# Side-chain swaps in a minibinder against a Bacillus carrier domain

The target, a carrier domain-containing protein from Bacillus: MTMDATPYDRFIKTIAFFSFINQNVTYINLLERSRGMNELTLTEVEEKIVQLVMNKLSLNEQPGRDDSLKALGLNSVQIVSFVISLEDTFHIAFEDEELHPDHFRTLDRLFTLVKNKLTKTL

The starting design, a minibinder of 66 residues: NPPTPGDLARIRELREIIRTRGAAVAKKYGPDAARTVDKVVSVADKTYDIAYLEEIVSDLEELLAQ

A model of the two together, with the target as the first chain:
Amino acid sequence: MTMDATPYDRFIKTIAFFSFINQNVTYINLLERSRGMNELTLTEVEEKIVQLVMNKLSLNEQPGRDDSLKALGLNSVQIVSFVISLEDTFHIAFEDEELHPDHFRTLDRLFTLVKNKLTKTL
Amino acid sequence: NPPTPGDLARIRELREIIRTRGAAVAKKYGPDAARTVDKVVSVADKTYDIAYLEEIVSDLEELLAQ
Repeated sequence: MTMDATPYDRFIKTIAFFSFINQNVTYINLLERSRGMNELTLTEVEEKIVQLVMNKLSLNEQPGRDDSLKALGLNSVQIVSFVISLEDTFHIAFEDEELHPDHFRTLDRLFTLVKNKLTKTL
Repeated sequence: NPPTPGDLARIRELREIIRTRGAAVAKKYGPDAARTVDKVVSVADKTYDIAYLEEIVSDLEELLAQ
């Protein structure tokens, strides 16, 4: 068996990539556990929220932080369905006052809502 | 300001409409919609915000009209 640099190098890089991913996931979880907080960094929280919004509303591009999500289709019933997705994704439970539509008007408001909830569940 | 007796009567009426319309939405759209409807009804039973309750009714009726 020859140690061809291309196939062997590709295989080794693939293994190292998966090891790096596993290490980074574990490290992130340890940091979150040490703070008694969520499993994600704040930057990852915003990225995940955007993914959920775009999927929920079938958007092809990210809305601006101040764009009306209601105008894009996030009505009062859709907010409740979206809240279920947030709770499942971030392992949190919202209180009644946190479900008011004002919190879901824009990405900026939604980021604030979720970030505040994650810090309060400490 | 606490809700007036008229506000409470309207809230009770809206909550009943939401329960009825929510059941129809759950029947029309199936089990995944039923989970959302259960949460919507739970939220409606806990809020005293008439404008919010009316928005929920309007949105449920729109779903039924589709």

The site was a mostly helical surface of the target. Val77, Val80, Ile84, Leu99 and Pro101 supplied nonpolar patches, with polar Asn75, Ser76 and Ser81 and charged Lys70, Glu87, Asp88 and Asp96 around them. From the binder's helix 2, Arg35, Thr36, Lys39, Val40, Val43 and Lys46 reached this surface, and from helix 3, Tyr52, Glu55, Asp59, Leu60 and Leu63 did.

Every structure and outcome here came from computation, and none from experiment. Each variant was compared with the running best, which began as the starting design, and every swap was made in the binder.

## 1. E55R

Predicted affinity decreased with E55R. Glu55, on helix 3, had formed a salt bridge with the target's Lys70 and rested against Ser76. Arginine would put a positive charge near that lysine, which may have been unfavorable, but the variant could not be placed reliably enough to check. The swap was dropped.

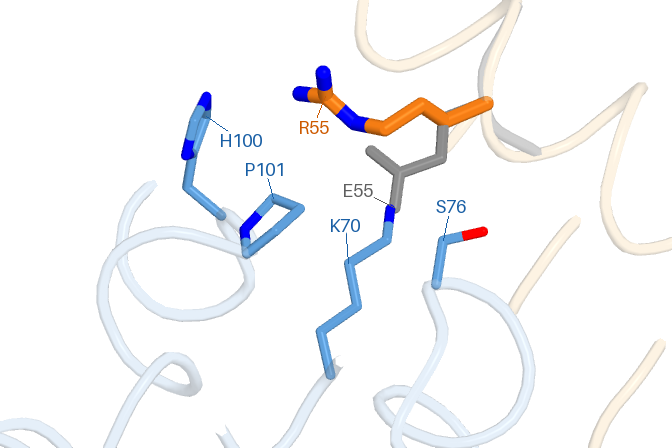
E55R overlaid on the earlier design's pose near the target's Lys70 and Ser76, with the old side chain gray, the new one orange and target residues blue. Each close-up shows one of several predicted models, with close polar atoms joined by dashes; some don't hold up in repeat predictions, and the text doesn't count them.

## 2. E55A

E55A came out behind in the prediction. Alanine removed the charge at this position and left too short a side chain to reach the target's Lys70. The binding mode became uncertain, so the starting design may have depended on the glutamate to hold its position. Glu55 stayed.

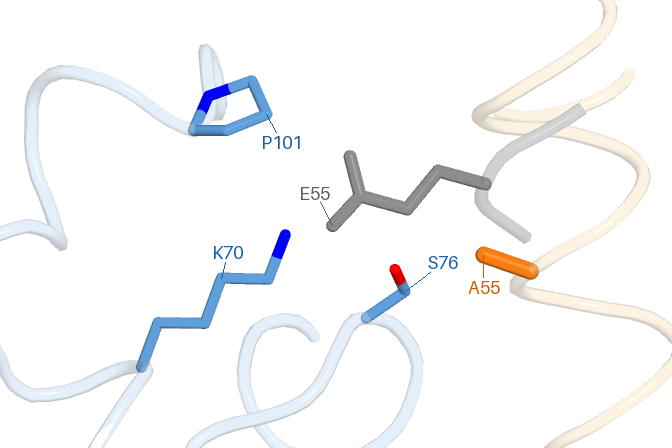
E55A beside the target's Lys70, Ser76 and Pro101.

## 3. V43M

V43M was expected to hurt. Val43, on helix 2, had packed against the target's Leu99. Methionine is also nonpolar but is longer and more flexible, and it may not have fitted a space that suited valine. No dependable model of the complex emerged, and valine was kept.

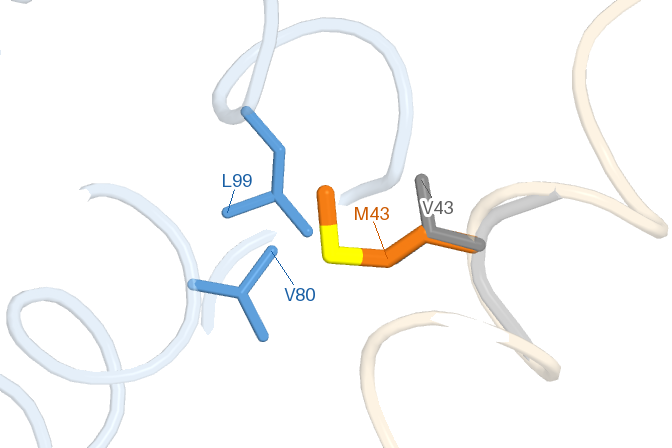
V43M superimposed on the earlier design's pose, with the target's Val80 and Leu99.

## 4. K46L

With K46L, predicted affinity fell. Lys46, further along helix 2, had lain against the target's Asp96. Leucine offers nothing to a carboxylate, so the loss of a nearby positive charge is a plausible cause, although the variant's placement was too doubtful to confirm it. The starting design remained the running best.

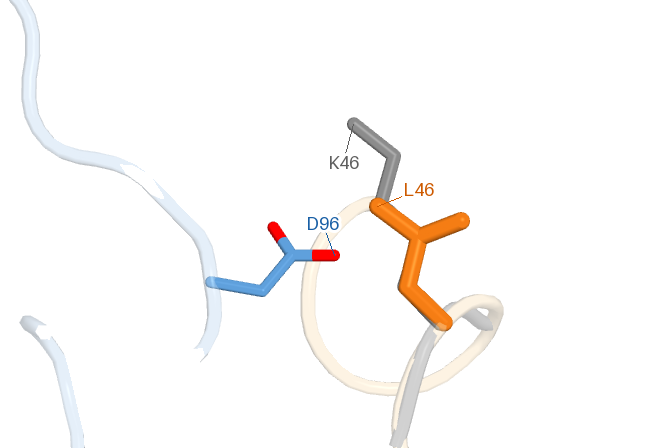
K46L shown on the earlier design's pose next to the target's Asp96.

## 5. I56F

I56F brought a large increase in predicted affinity. Ile56, on helix 3, had only grazed the target's Ser76 and Val77. Phenylalanine packed against both and also reached Val80. Nearby, the binder's Tyr52 gained a hydrogen bond to the backbone of the target's Leu99, while Glu55 lost its packing against Ser76.

The broad ring probably filled space that isoleucine had left open, covering nonpolar surface in the middle of the site. This variant became the running best.

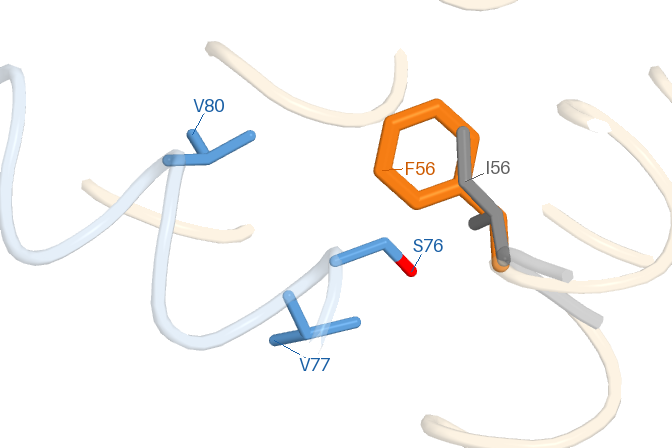
I56F among the target's Ser76, Val77 and Val80.

## 6. D59R

D59R came out far behind in the prediction. Asp59, on helix 3, had packed against the target's Asn75 and Val77 and hydrogen-bonded to both the backbone and the side chain of Ser76. Arginine kept none of this and lay against the target's Phe17 as the binder shifted.

In the new position, the binder's Arg35 paired with Glu87, Thr36 moved from Val80 and Ser81 to Ile84, and Lys39 traded Leu99 for Val83. These contacts apparently could not replace a short hydrogen-bond acceptor at Ser76, and the swap was discarded.

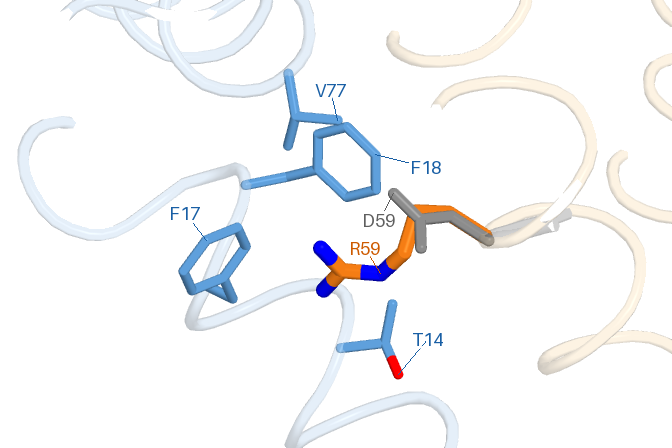
D59R with the old binder overlaid on the new pose, near the target's Thr14, Phe17, Phe18 and Val77.

## 7. D59S

Predicted affinity decreased with D59S. Serine still touched the target's Asn75 and Val77, but the hydrogen bonds to Ser76 disappeared, and the return of packing between the binder's Glu55 and Ser76 did not compensate. Being small and polar was evidently not enough, which suggested that the reach and charge of the carboxylate mattered. Asp59 was retained.

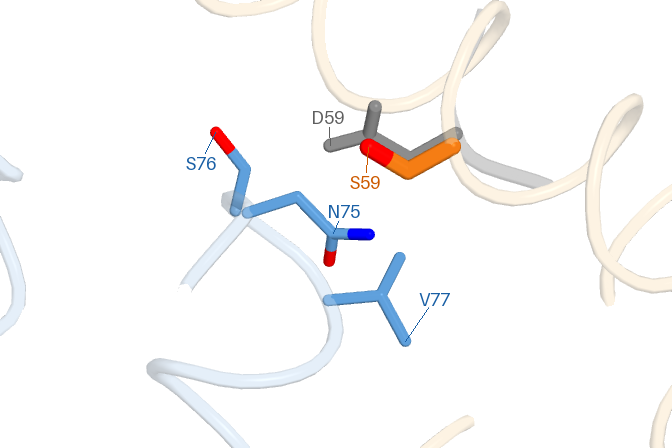
D59S facing the target's Asn75, Ser76 and Val77.

## 8. Y52H

Y52H was expected to help. Tyr52, on helix 3, had packed against the target's His100 and Pro101 and hydrogen-bonded to the backbone of Leu99. Histidine kept only the Pro101 contact, while on helix 2 the binder's Val43 picked up a contact with Asp96.

A shorter ring may have let the binder settle more comfortably, though the contacts alone did not explain the gain. The running best now carried I56F+Y52H.

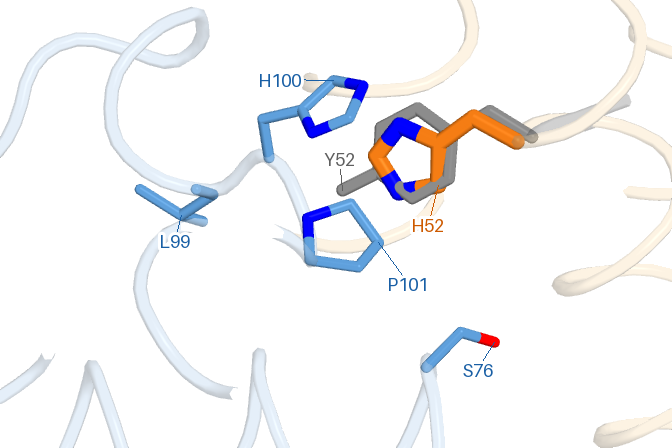
Y52H near the target's Ser76, Leu99, His100 and Pro101.

## 9. L60V

L60V lowered predicted affinity. Leu60, on helix 3, had packed against the target's Val77, which the shorter valine hardly reached. The contact between the binder's Val43 and the target's Asp96 was also lost. Nonpolar character seemed useful here only with enough length to span the gap, and valine is also less favorable in a helix. Leucine stayed.

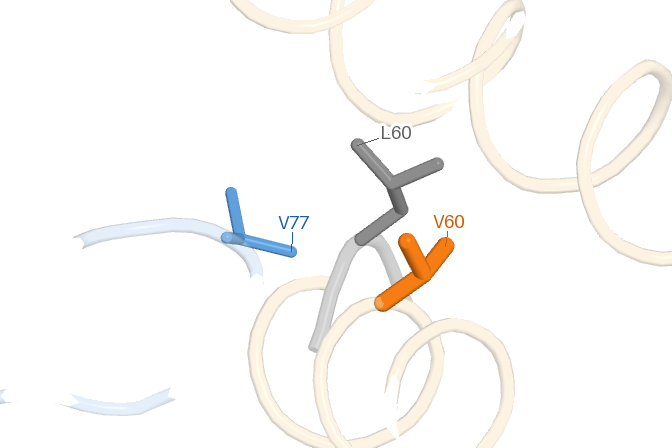
L60V opposite the target's Val77.

## 10. E55D

E55D left predicted affinity about the same. In the running best of this stage, Glu55 showed no salt bridge, and its contact was a hydrogen bond from its own backbone to the target's Ser76. Aspartate kept that bond, as one would expect of a main-chain interaction. The swap was not carried forward.

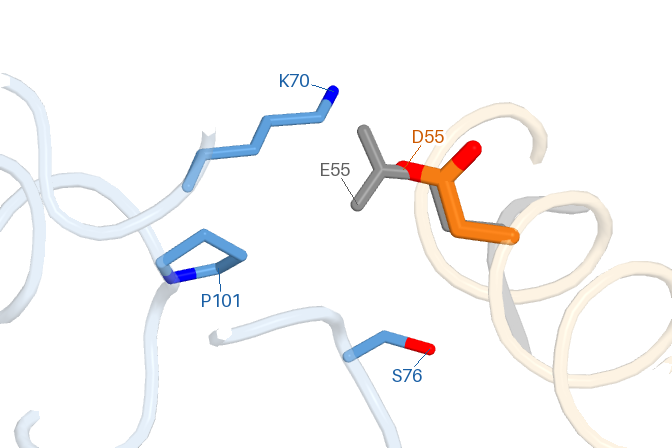
E55D with the target's Lys70, Ser76 and Pro101.

## 11. D59V

Predicted affinity dropped sharply with D59V, and the binder no longer had a well-defined place on the target. Valine's branched, nonpolar side chain cannot accept the hydrogen bonds that Asp59 took from the target's Ser76. Together with arginine and serine, this pointed to those bonds as an anchor for helix 3. The running best was unchanged.

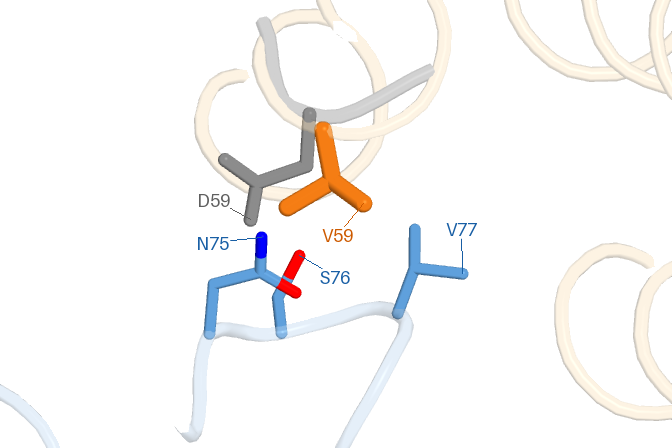
D59V overlaid on the earlier design's pose beside the target's Asn75, Ser76 and Val77.

## 12. F56I

F56I, which restored the original residue, was expected to hurt greatly. Phe56 had been packing against the target's Ser76 and Val80, and with isoleucine the model gave no trustworthy arrangement of the complex. The ring thus mattered with either tyrosine or histidine at position 52, probably because isoleucine could not cover the same surface. Phe56 was kept.

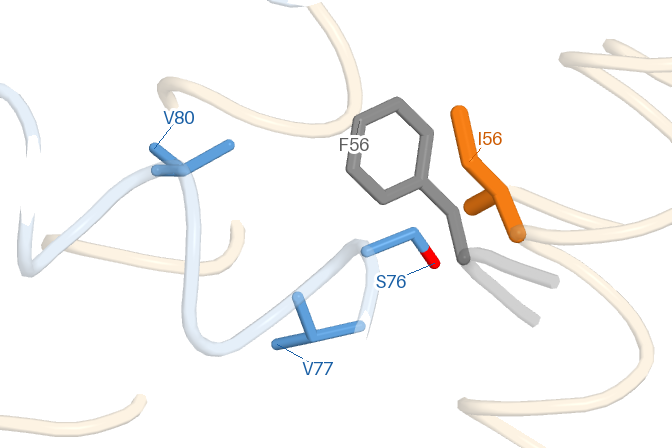
F56I against the target's Ser76, Val77 and Val80.

## 13. V40F

V40F fell far behind in the prediction. Val40, on helix 2, had packed against the target's Val80, which the binder's Phe56 also touched. Another large ring may have overcrowded this spot, although the variant's position was too uncertain to show a clash. Extra bulk appeared to pay only where there was room for it, and valine stayed.

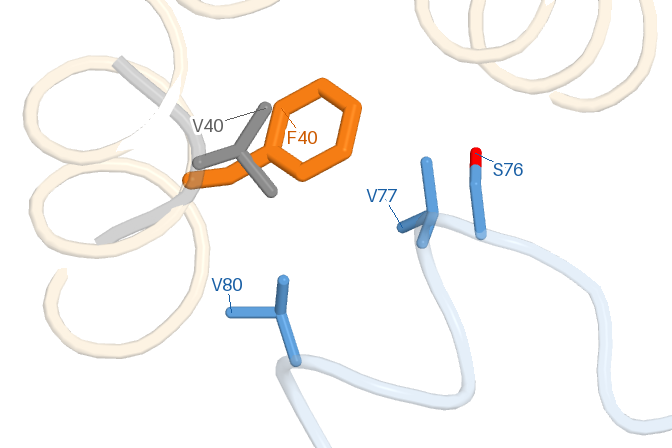
V40F superimposed on the earlier design's pose near the target's Ser76, Val77 and Val80.

## 14. H52F

H52F made little difference to predicted affinity. Like histidine, phenylalanine packed against the target's Pro101, and it also touched Ser76. Elsewhere, the binder's Ser42 gained a hydrogen bond to Asp96, without any net benefit. Both rings lack tyrosine's projecting hydroxyl, which hinted that a ring without that extension suited the position. His52 remained.

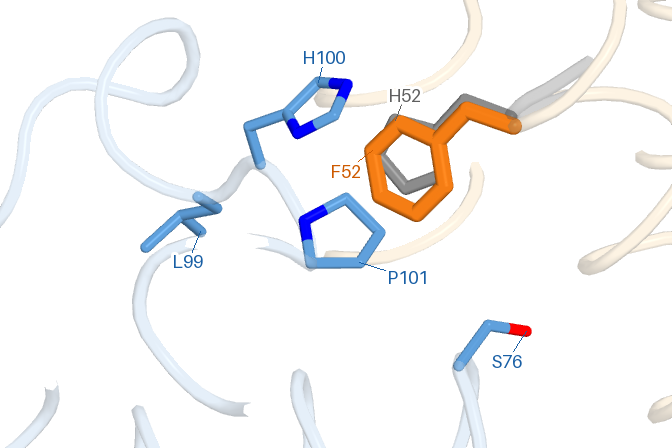
H52F beside the target's Ser76, Leu99, His100 and Pro101.

## 15. S42K

With S42K, the prediction came out roughly level. Ser42, on helix 2, had only brushed the target's Asp96. Lysine might have paired with that aspartate, but it made no lasting contact with the target, and the binder's Val43 lost touch with Asp96. A charge merely in the neighborhood seemed to add little, so serine was kept.

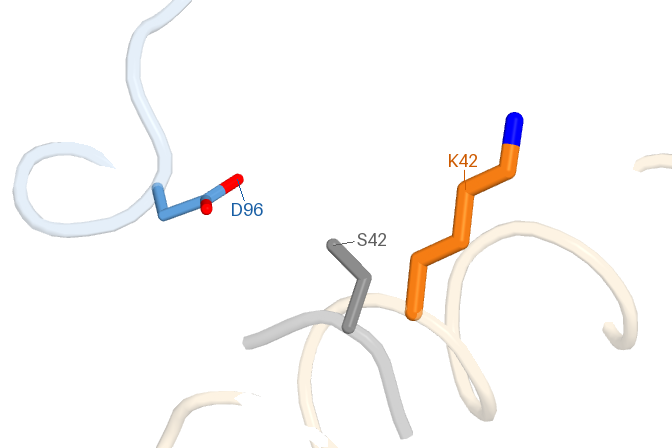
S42K near the target's Asp96.

## 16. K39R

Predicted affinity increased with K39R. Lys39, on helix 2, had packed against the target's Val80, Ile84 and Leu99 and formed a salt bridge with Glu87. Arginine gave up Ile84 but kept the rest, adding a salt bridge with Asp96 and a hydrogen bond to the backbone of Phe94. The binder's Ser42 also hydrogen-bonded to Asp96.

Arginine's flat guanidinium group can donate hydrogen bonds in several directions, which probably let it link the acidic residues while its stem lay on nonpolar surface. The running best became I56F+Y52H+K39R.

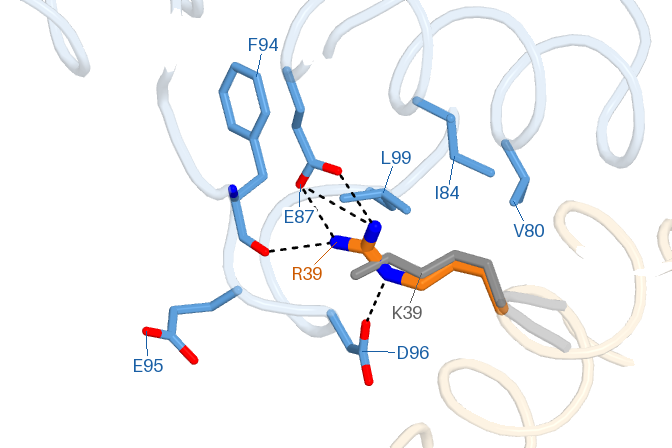
K39R among the target's Val80, Ile84, Glu87, Phe94, Asp96 and Leu99.

## 17. E55A

On this background, E55A left predicted affinity essentially unchanged. Glu55 was again forming a salt bridge with the target's Lys70, and alanine lost it while keeping the backbone hydrogen bond to Ser76. The same swap had been expected to hurt the starting design, so the swaps adopted since then may have made that bridge dispensable. Glu55 was left in place.

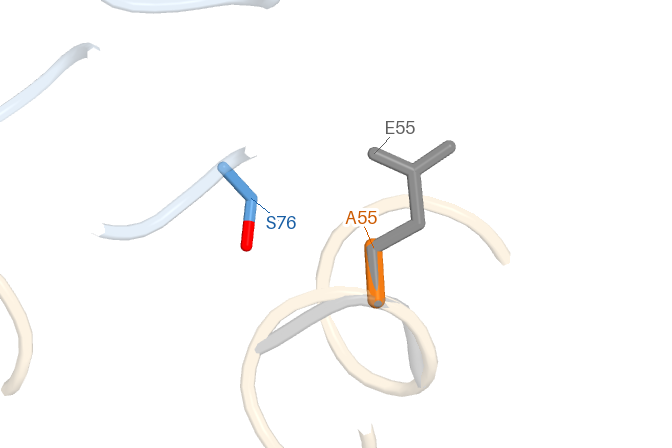
E55A with the old binder overlaid on the new pose, next to the target's Ser76.

## 18. R35L

R35L was expected neither to help nor to hurt. Arg35, on helix 2, had packed against the target's Ile84 and formed a salt bridge with Asp88. Leucine preserved the packing and lost the bridge. An ion pair at the edge of an interface competes with water, which may be why its loss mattered so little. The swap was not adopted.

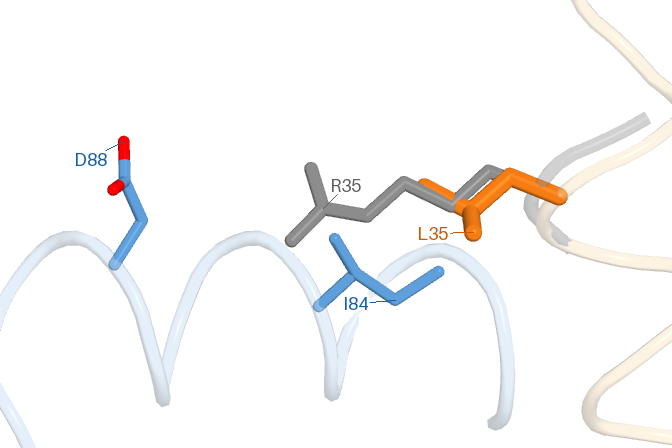
R35L beside the target's Ile84 and Asp88.

## The best design and what the target wants

The best design overall carried K39R+Y52H+I56F: NPPTPGDLARIRELREIIRTRGAAVAKKYGPDAARTVDRVVSVADKTYDIAHLEEFVSDLEELLAQ

It came out far ahead of the starting design in the prediction, and its interface was modelled with confidence.

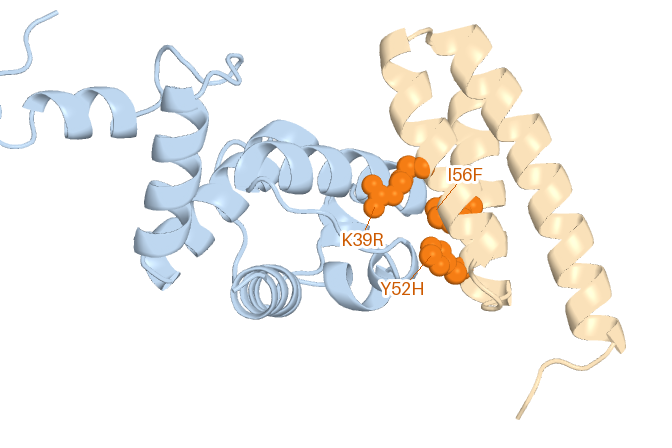
The whole final complex, with the target pale blue, the binder pale orange and the side chains that differ from the start as orange spheres.

On helix 3, the predictions favored an aromatic ring at position 56 against the target's Ser76 and Val80, and an aspartate at 59 to hydrogen-bond with Ser76. Position 60 needed leucine's reach to Val77. At 52, histidine against Pro101 did better than tyrosine, and phenylalanine did about as well as histidine.

On helix 2, they favored arginine at 39, linking the target's Glu87, Asp96 and Phe94 backbone. Compact valines suited positions 40 and 43, against Val80 and Leu99, and lysine suited 46, beside Asp96. The binder's salt bridges from positions 35 and 55 were each dispensable in the final design, and lysine at 42 added nothing.

The changes to avoid, by these predictions, were replacing Asp59, shrinking the side chains at 56 or 60, and enlarging those at 40 or 43. In the starting design, removing the charge at 46 or 55, or reversing it at 55, was also expected to hurt.